# Varying a minibinder against a Campylobacter coli aldo/keto reductase

The target was an aldo/keto reductase from Campylobacter coli.

Target sequence: MDLLLIHEPYENSLQIYDAMQEAFENKLIKSLGVSNFNENLLFDFIQKVTIKPVINQCETHLLYQQKSLHKALQKHDIFLQSWSPFIANKNKIFNHPLLLCMAKKYSKTPAQIILNFLYKLGILLIPKSSNLQIFDFELEDEDTQKLIYLDQNKSFFGWYD

Starting binder sequence: MLDKLFGPKKQYTLTPKDLDVPDNVIEVKSNVDDEKAEKILEIVADKAIKKVRGEPAPVTVKLSLYKN

This is the structural model for those sequences.
């Protein structure tokens, strides 16, 4: 088992994680992570555990780029991993004029542009997306800045900040 | 190389459900169809319930694939 995550910050998260740490110490699990922890909850959590989580998996996409959380995670050597990078297409993000323009410029799809952008920021992707051709091109710095400015800093699914 | 970009290949997300009822359920979602992981998850679930309650209690593990 490569990675076991706690889905969100529960009241009993420390007791649950302690069982996961025992399984890690017994070599049943290769790595431990958390999901949907905000900065304050993450900081309190990592002070109380023996084995620091390698990943915090959170809602991360063009309209909610998690800039503050990502910076905090980097200080603690914890990766941000994106869930819902396409917002489940609820916002029709693939029709965004800027993405359509870049898709033409780079001969890619809007999905490939989004995933390349998240990767360029140092945000991990979920392996299910690994079969896309997203690493055979590089966004120019100007285009990267245009995508950075799309951040609304607002959860689309009502998860923790 | 791919592991550096996507994180670990086999990922499991543990969602404890109704831990204060007689029949505890822990839901686990995975990005892979790996039935062999159930034994490891049962071990973790039993230990987690004992730590949460302070004593052993029955637990059911429900493993499923991510739909999205």
């Amino acid at each position: 088992m490569d990675l076991l995550l706690i889905h969100e910050p529960y009241e009993n998260s420390l007791q649950i994680y302690d069982a996961m740490q025992e399984a890690f110490e017994n070599k049943l699990i290769k790595s431990l992570g958390v999901s949907n922890f905000n900065e304050n909850l993450l900081f309190d959590f990592i002070q109380k555990v023996t084995i620091k989580p390698v990943i915090n998996q959170c809602e991360t996409h063009l309209l909610y780029q998690q800039k503050s959380l990502h910076k905090a995670l980097q200080k603690h050597d914890i990766f941000l991993q994106s869930w819902s990078p396409f917002i489940a297409n609820k916002n029709k993000i693939f029709n965004h004029p800027l993405l359509l323009c870049m898709a033409k410029k780079y001969s890619k799809t809007p999905a490939q542009i989004i995933l390349n952008f998240l990767y360029k920021l140092g945000i991990l992707l979920i392996p299910k997306s690994s079969n896309l051709q997203i690493f055979d091109f590089e966004l120019e710095d100007e285009d990267t800045q245009k995508l950075i400015y799309l951040d609304q800093n607002k959860s689309f699914f009502g998860w923790y900040d | 190389m791919l592991d550096k970009l996507f994180g670990p290949k086999k990922q499991y997300t543990l969602t404890p459900k109704d831990l204060d009822v007689p029949d505890n359920v822990i839901e686990v979602k995975s990005n892979v169809d790996d039935e062999k992981a159930e034994k490891i998850l049962e071990i973790v679930a039993d230990k987690a319930i004992k730590k949460v309650r302070g004593e052993p209690a029955p637990v059911t593990v429900k493993l499923s694939l991510y739909k999205n």

All structures and changes in binding described here were predicted by computation, and none was measured.

## 1. Y12D and A48W

Mutating the starting binder with Y12D and A48W was predicted to diminish binding sharply. In the binder's first strand, Tyr12 had lain against target Met1 and formed backbone hydrogen bonds with target Leu3 and Leu5. Ala48, in its second helix, had grazed target Ile16 and Ala19. The variant could not be placed reliably, so either charge near nonpolar residues or excess bulk may have been responsible.

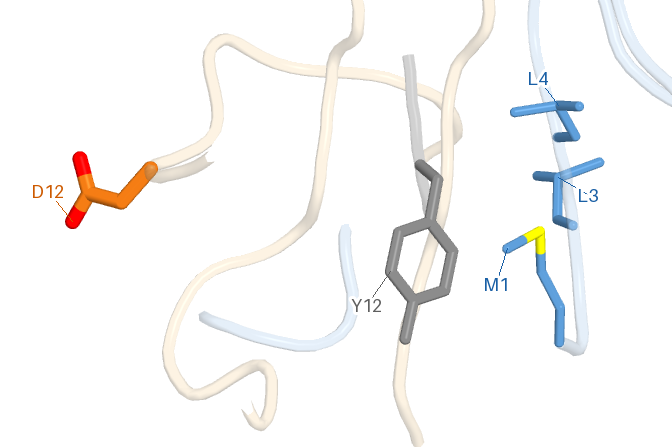
Y12D overlaid on the earlier pose near target Met1, Leu3 and Leu4, with the old side chain gray, the new one orange and target residues blue. Throughout, dashed lines are the polar contacts of just the one model drawn; the text goes by what most predictions agree on, which may be fewer bonds.

## 2. F6Q, Q11L and Y12K

Together, F6Q, Q11L and Y12K were predicted to destabilize the complex severely. Phe6, in the binder's first helix, had rested against target Leu125, Pro127 and Phe135, while binder Gln11 had hydrogen-bonded to target Gln57. Losing two aromatic rings and a polar partner was plausibly costly, but no dependable structure emerged. The starting design remained the current lead.

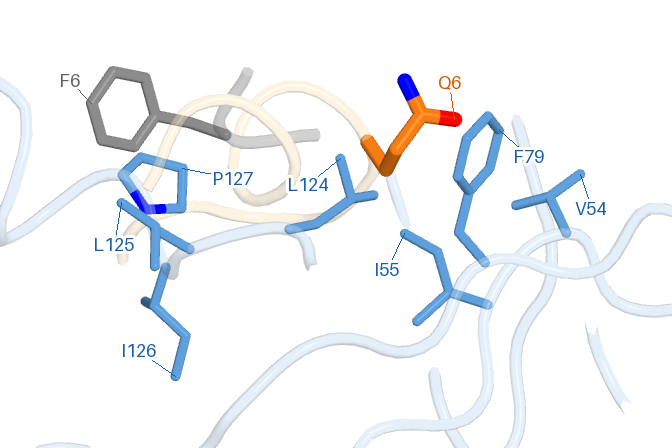
F6Q overlaid on the earlier pose near target Phe79, Leu125 and Pro127.

## 3. K10S and T13V

The strand mutations K10S and T13V were predicted to boost binding, making this variant the current lead. Binder Lys10 had hydrogen-bonded to target Asp2 only through its own backbone. Ser10 added side-chain bonds to both the backbone and side chain of Asp2, suggesting that a short hydroxyl suited the spot. Binder Val13 touched target Leu5 and His7, as threonine had.

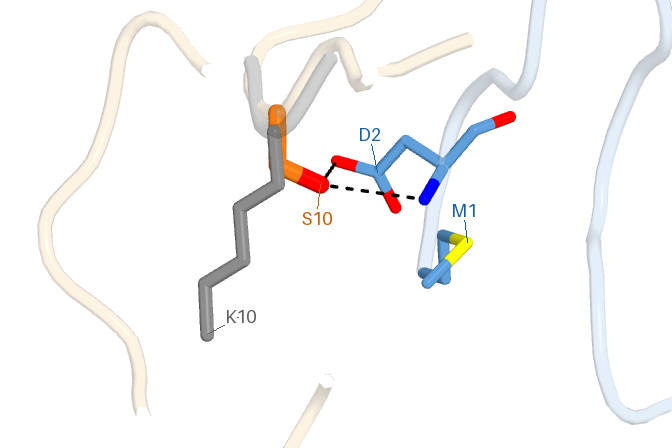
K10S beside target Met1 and Asp2.

## 4. L5I, P8Y and D23N

A variant adding L5I, P8Y and D23N was predicted to stabilize the complex and became the current lead. In the binder's first helix, Leu5 had contacted target Tyr119 and Phe135, whereas Ile5 met target Phe79 and Leu124. In the following loop, Pro8 had touched target Asp2 and Leu3. The longer Tyr8 kept Asp2, reached target Lys30 and hydrogen-bonded to target Ser31. Binder Phe6 lost contacts, and loop position 23 had no lasting ones before or after. No single mutation could be credited.

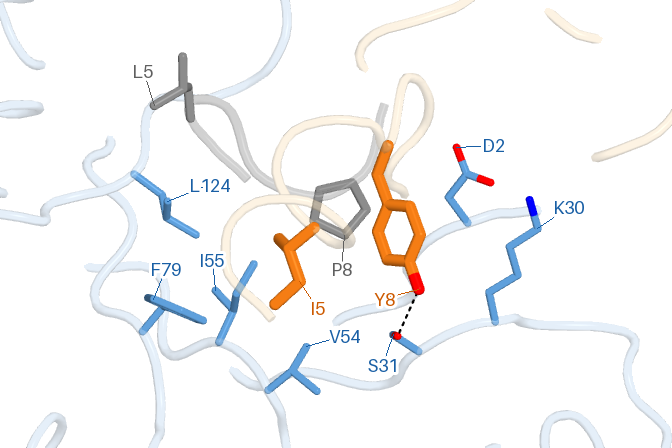
P8Y and L5I among target Asp2, Lys30, Ser31, Phe79 and Leu124.

## 5. K47R

K47R left predicted binding essentially unchanged and was not kept. On the binder's second helix, arginine preserved lysine's salt bridge to target Glu22 and added packing against target Ala19 and Glu22. Either positive side chain appeared adequate.

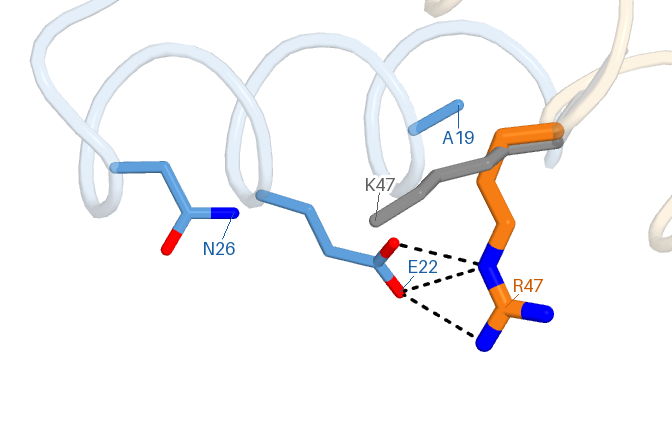
K47R near target Ala19, Glu22 and Asn26.

## 6. K9H, V13Y and K51H

Combining K9H, V13Y and K51H was predicted to diminish binding greatly. Lys51, on the binder's second helix, had formed salt bridges with target Asp18 and Glu22. Histidine, shorter and mostly neutral, replaced these with a hydrogen bond to Glu22. Binder loop residue 9 also lost its backbone bond to target Asp2. These losses probably outweighed a new hydrogen bond from binder Tyr13 to target Gln57.

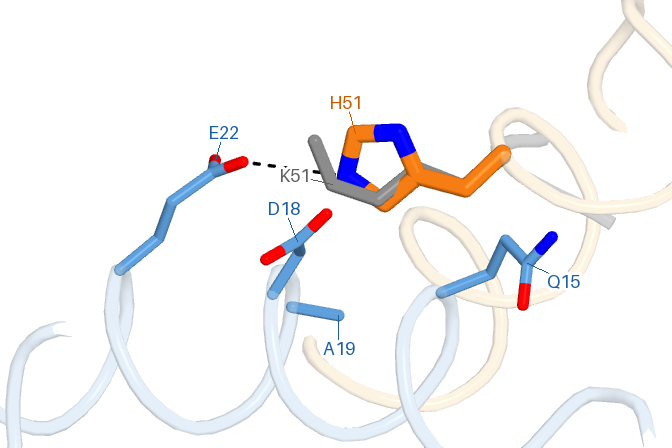
K51H with target Gln15, Asp18, Ala19 and Glu22.

## 7. S10K

The reversion S10K was predicted to destabilize the complex. Lysine retained backbone pairing but lacked serine's side-chain hydrogen bonds to target Asp2, and binder Tyr8 lost its bond to target Ser31. This isolated change suggested that a well-placed hydroxyl served better here than an opposite charge.

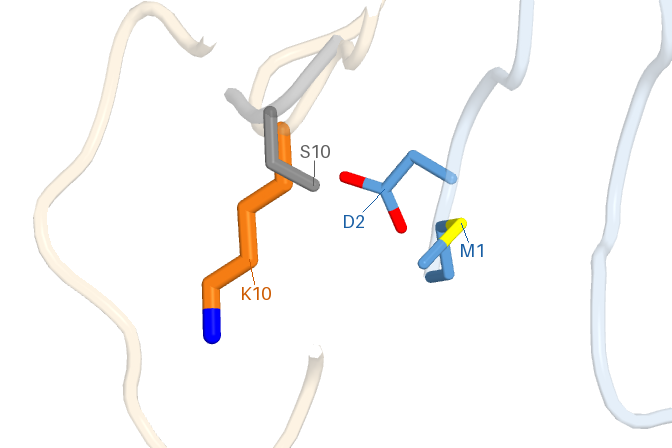
S10K beside target Met1 and Asp2.

## 8. S10Q, K29E and L41Y

With S10Q, K29E and L41Y, predicted binding diminished steeply. Binder Ser10 had bonded to target Asp2, Lys29 in the binder's second strand to target His7, and Leu41 in its second helix had nestled against target Met1 and Leu4. Any of these interactions could have suffered, but the variant's placement was too uncertain to tell.

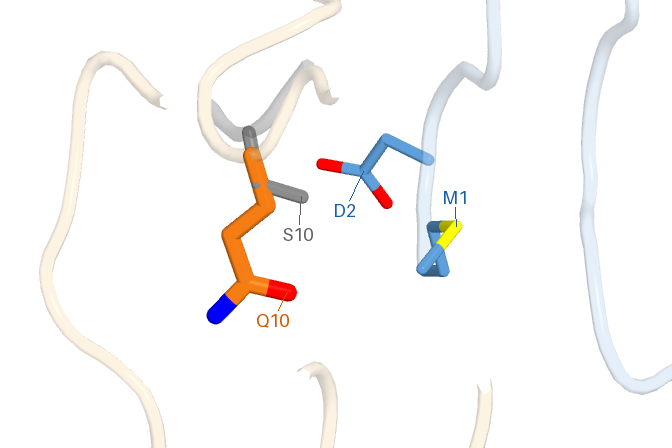
S10Q beside target Met1 and Asp2.

## 9. D20L, L41Y and K47Y

D20L, L41Y and K47Y were predicted to destabilize the complex strongly, and no trustworthy arrangement was found. The mutations removed the binder loop carboxylate that had hydrogen-bonded to target Tyr10 and the charge that had paired with target Glu22. Binder Tyr41 may also have crowded target Met1, though it again came with other changes.

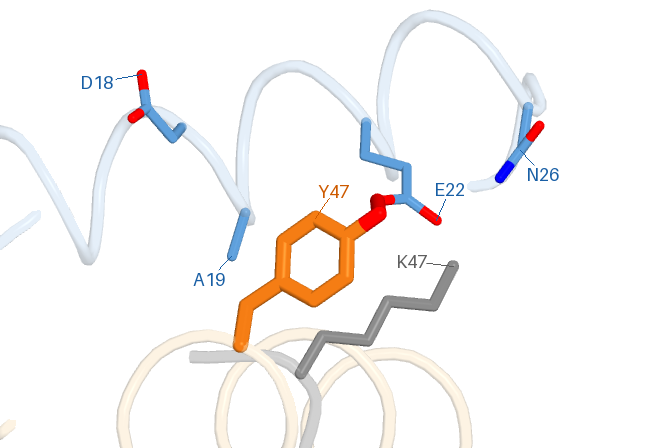
K47Y near target Asp18, Ala19, Glu22 and Asn26.

## 10. Y12I, A48I and A57G

The variant carrying Y12I, A48I and A57G was predicted to diminish binding substantially. Binder Ile12 kept the backbone pairing and touched target Met1 and Leu4. Binder Ile48 reached target Ala19 as well as Ile16, and loop position 57 still made no persistent contact. Although some contacts elsewhere shifted, they did not readily explain so large a loss.

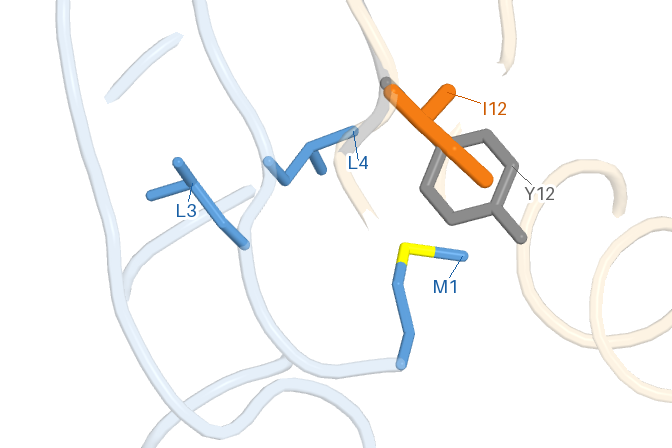
Y12I with target Met1, Leu3 and Leu4.

## 11. L14A, P16D and A48L

A severe destabilization was predicted for L14A, P16D and A48L. Binder Leu14 had paired its backbone with target Leu5 and His7, and Pro16, just past the strand, had sat against target Ile6, Glu8, Tyr10 and Ile16. Aspartate may have been unwelcome on that partly nonpolar, partly acidic surface, but without a reliable structure the cause stayed open.

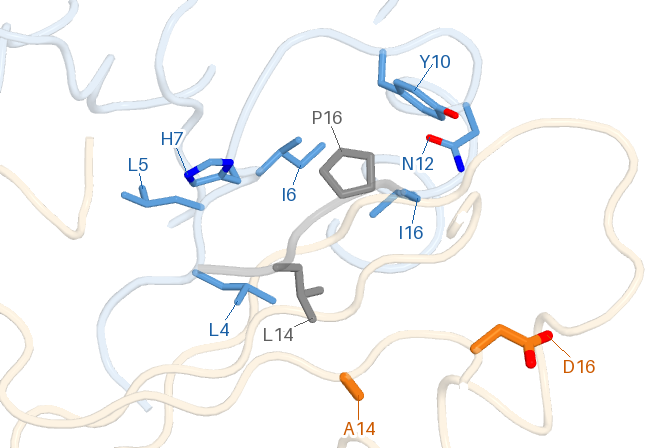
P16D and L14A overlaid on the earlier pose near target Leu4, Ile6, Tyr10 and Ile16.

## 12. Q11V, Y12V and K17V

Introducing Q11V, Y12V and K17V was predicted to diminish binding drastically. Binder Val12 lost the backbone bonds to target Leu3 and Leu5. Binder Val11 paired with Leu5 instead, suggesting that the strand had slipped out of register. Also gone were the hydrogen bond from binder Gln11 to target Gln81 and the contact between binder loop residue 17 and target Tyr10.

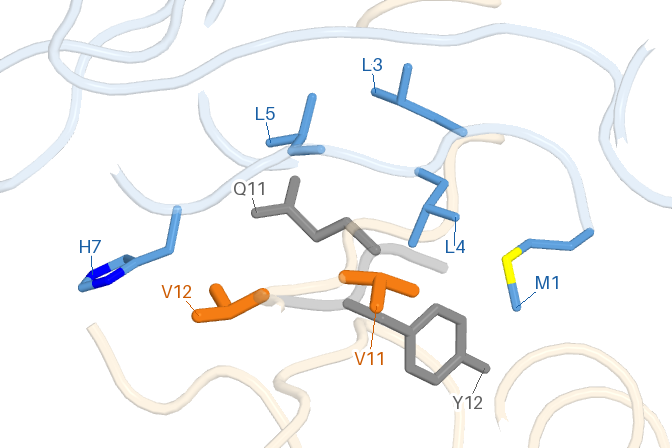
Q11V and Y12V near target Met1, Leu3, Leu5 and His7, with the old binder overlaid on the new pose.

## 13. L14G and A37L

The pair L14G and A37L was predicted to destabilize the complex greatly, leaving no credible binding mode. Flexible glycine may have loosened the binder strand where it paired with target Leu5 and His7. Alternatively, leucine may not have fitted on the second helix, where Ala37 had only brushed target Met1.

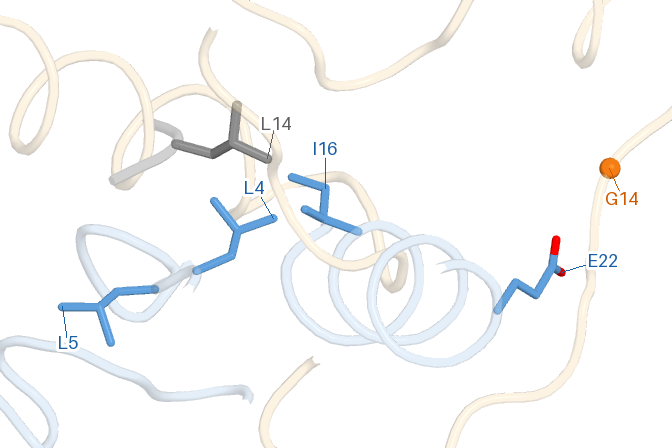
L14G overlaid on the earlier pose near target Leu4, Leu5 and Ile16.

## 14. A48I

On its own, A48I was predicted to boost binding, and it joined the current lead. Alanine had contacted target Ile16, while isoleucine covered both Ile16 and Ala19, probably filling a nonpolar gap between the helices. Binder Leu14 also gained contact with target Met20. In hindsight, the loss in variant 10 pointed toward Y12I or A57G, with the interface mutation Y12I the likelier cause.

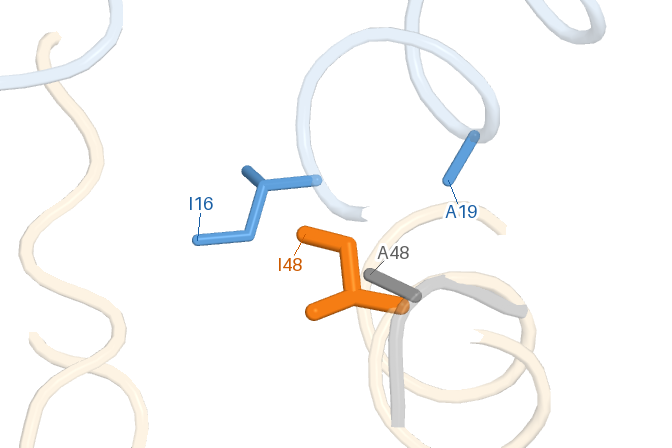
A48I with target Ile16 and Ala19.

## 15. L41Y, V44A and I48L

Predicted binding was heavily diminished by L41Y, V44A and I48L. All three lay on the binder's second helix, where Leu41 had met target Met1, Val44 had skimmed a nonpolar patch around target Met20, and Ile48 had covered target Ile16 and Ala19. Reshaping this face may have spoiled its fit, though the variant's contacts could not be established.

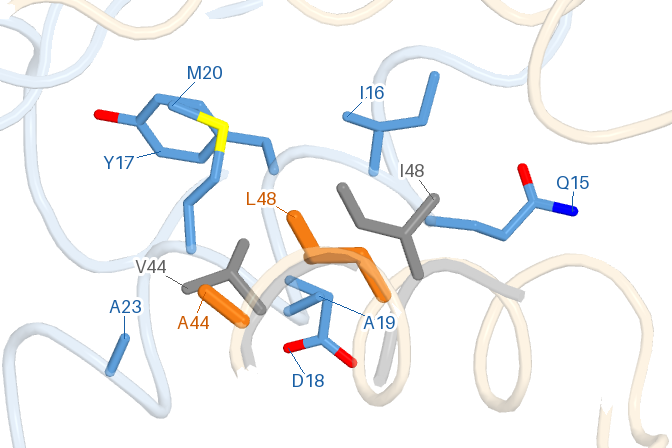
I48L and V44A overlaid on the earlier pose near target Ile16, Ala19, Met20 and Ala23.

## 16. Y8P and D20N

Y8P with D20N made no appreciable difference to predicted binding, so the current lead stood. Binder Pro8 returned to target Asp2 and Leu3, giving up the bond to target Ser31, while binder Ile5 gained a backbone bond to target Leu125, perhaps in compensation. Binder position 20 had no lasting contact in either design. Tyr8 therefore appeared dispensable.

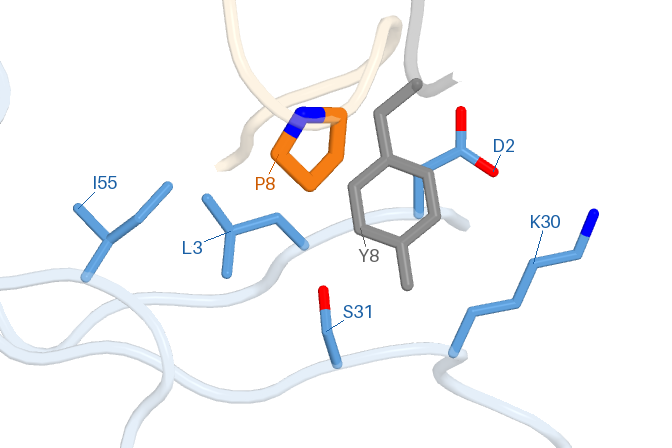
Y8P near target Asp2, Leu3, Lys30 and Ser31.

## What the predictions favored

The best design came from variant 14 and carried L5I, P8Y, K10S, T13V, D23N and A48I. It was predicted to bind far better than the start, with a confidently modelled interface.

Final binder sequence: MLDKIFGYKSQYVLTPKDLDVPNNVIEVKSNVDDEKAEKILEIVADKIIKKVRGEPAPVTVKLSLYKN

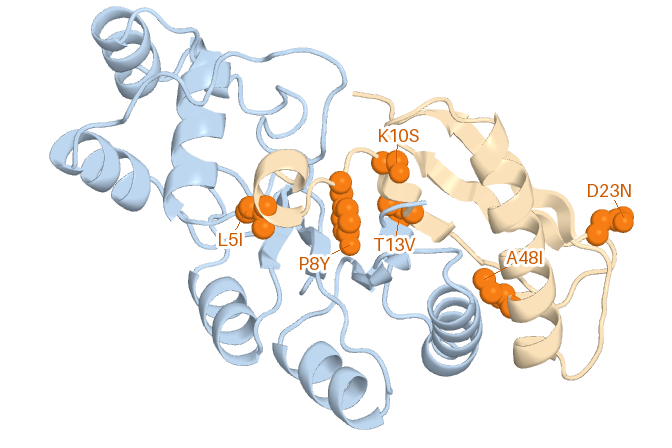
The final complex, with the target pale blue, the binder pale orange and side chains that differ from the start as orange spheres.

The predictions favored a binder strand whose positions 10, 12 and 14 paired with the backbone of target Leu3, Leu5 and His7. Serine suited position 10, within hydrogen-bonding reach of target Asp2. Binder Tyr12, Leu14 and Pro16 seemed best retained, although they were only changed alongside other residues. Ahead of the strand, binder Ile5 met a hydrophobic patch, and position 8 accepted tyrosine or proline.

On the binder's second helix, the predictions favored isoleucine at 48 against target Ile16 and Ala19, with lysine or arginine at 47 and lysine at 51 facing the target's acidic Asp18 and Glu22 patch. They disfavored combinations that put charge at binder positions 12 or 16, shrank Leu14, placed tyrosine at 41 or removed the positive charge at 47 or 51.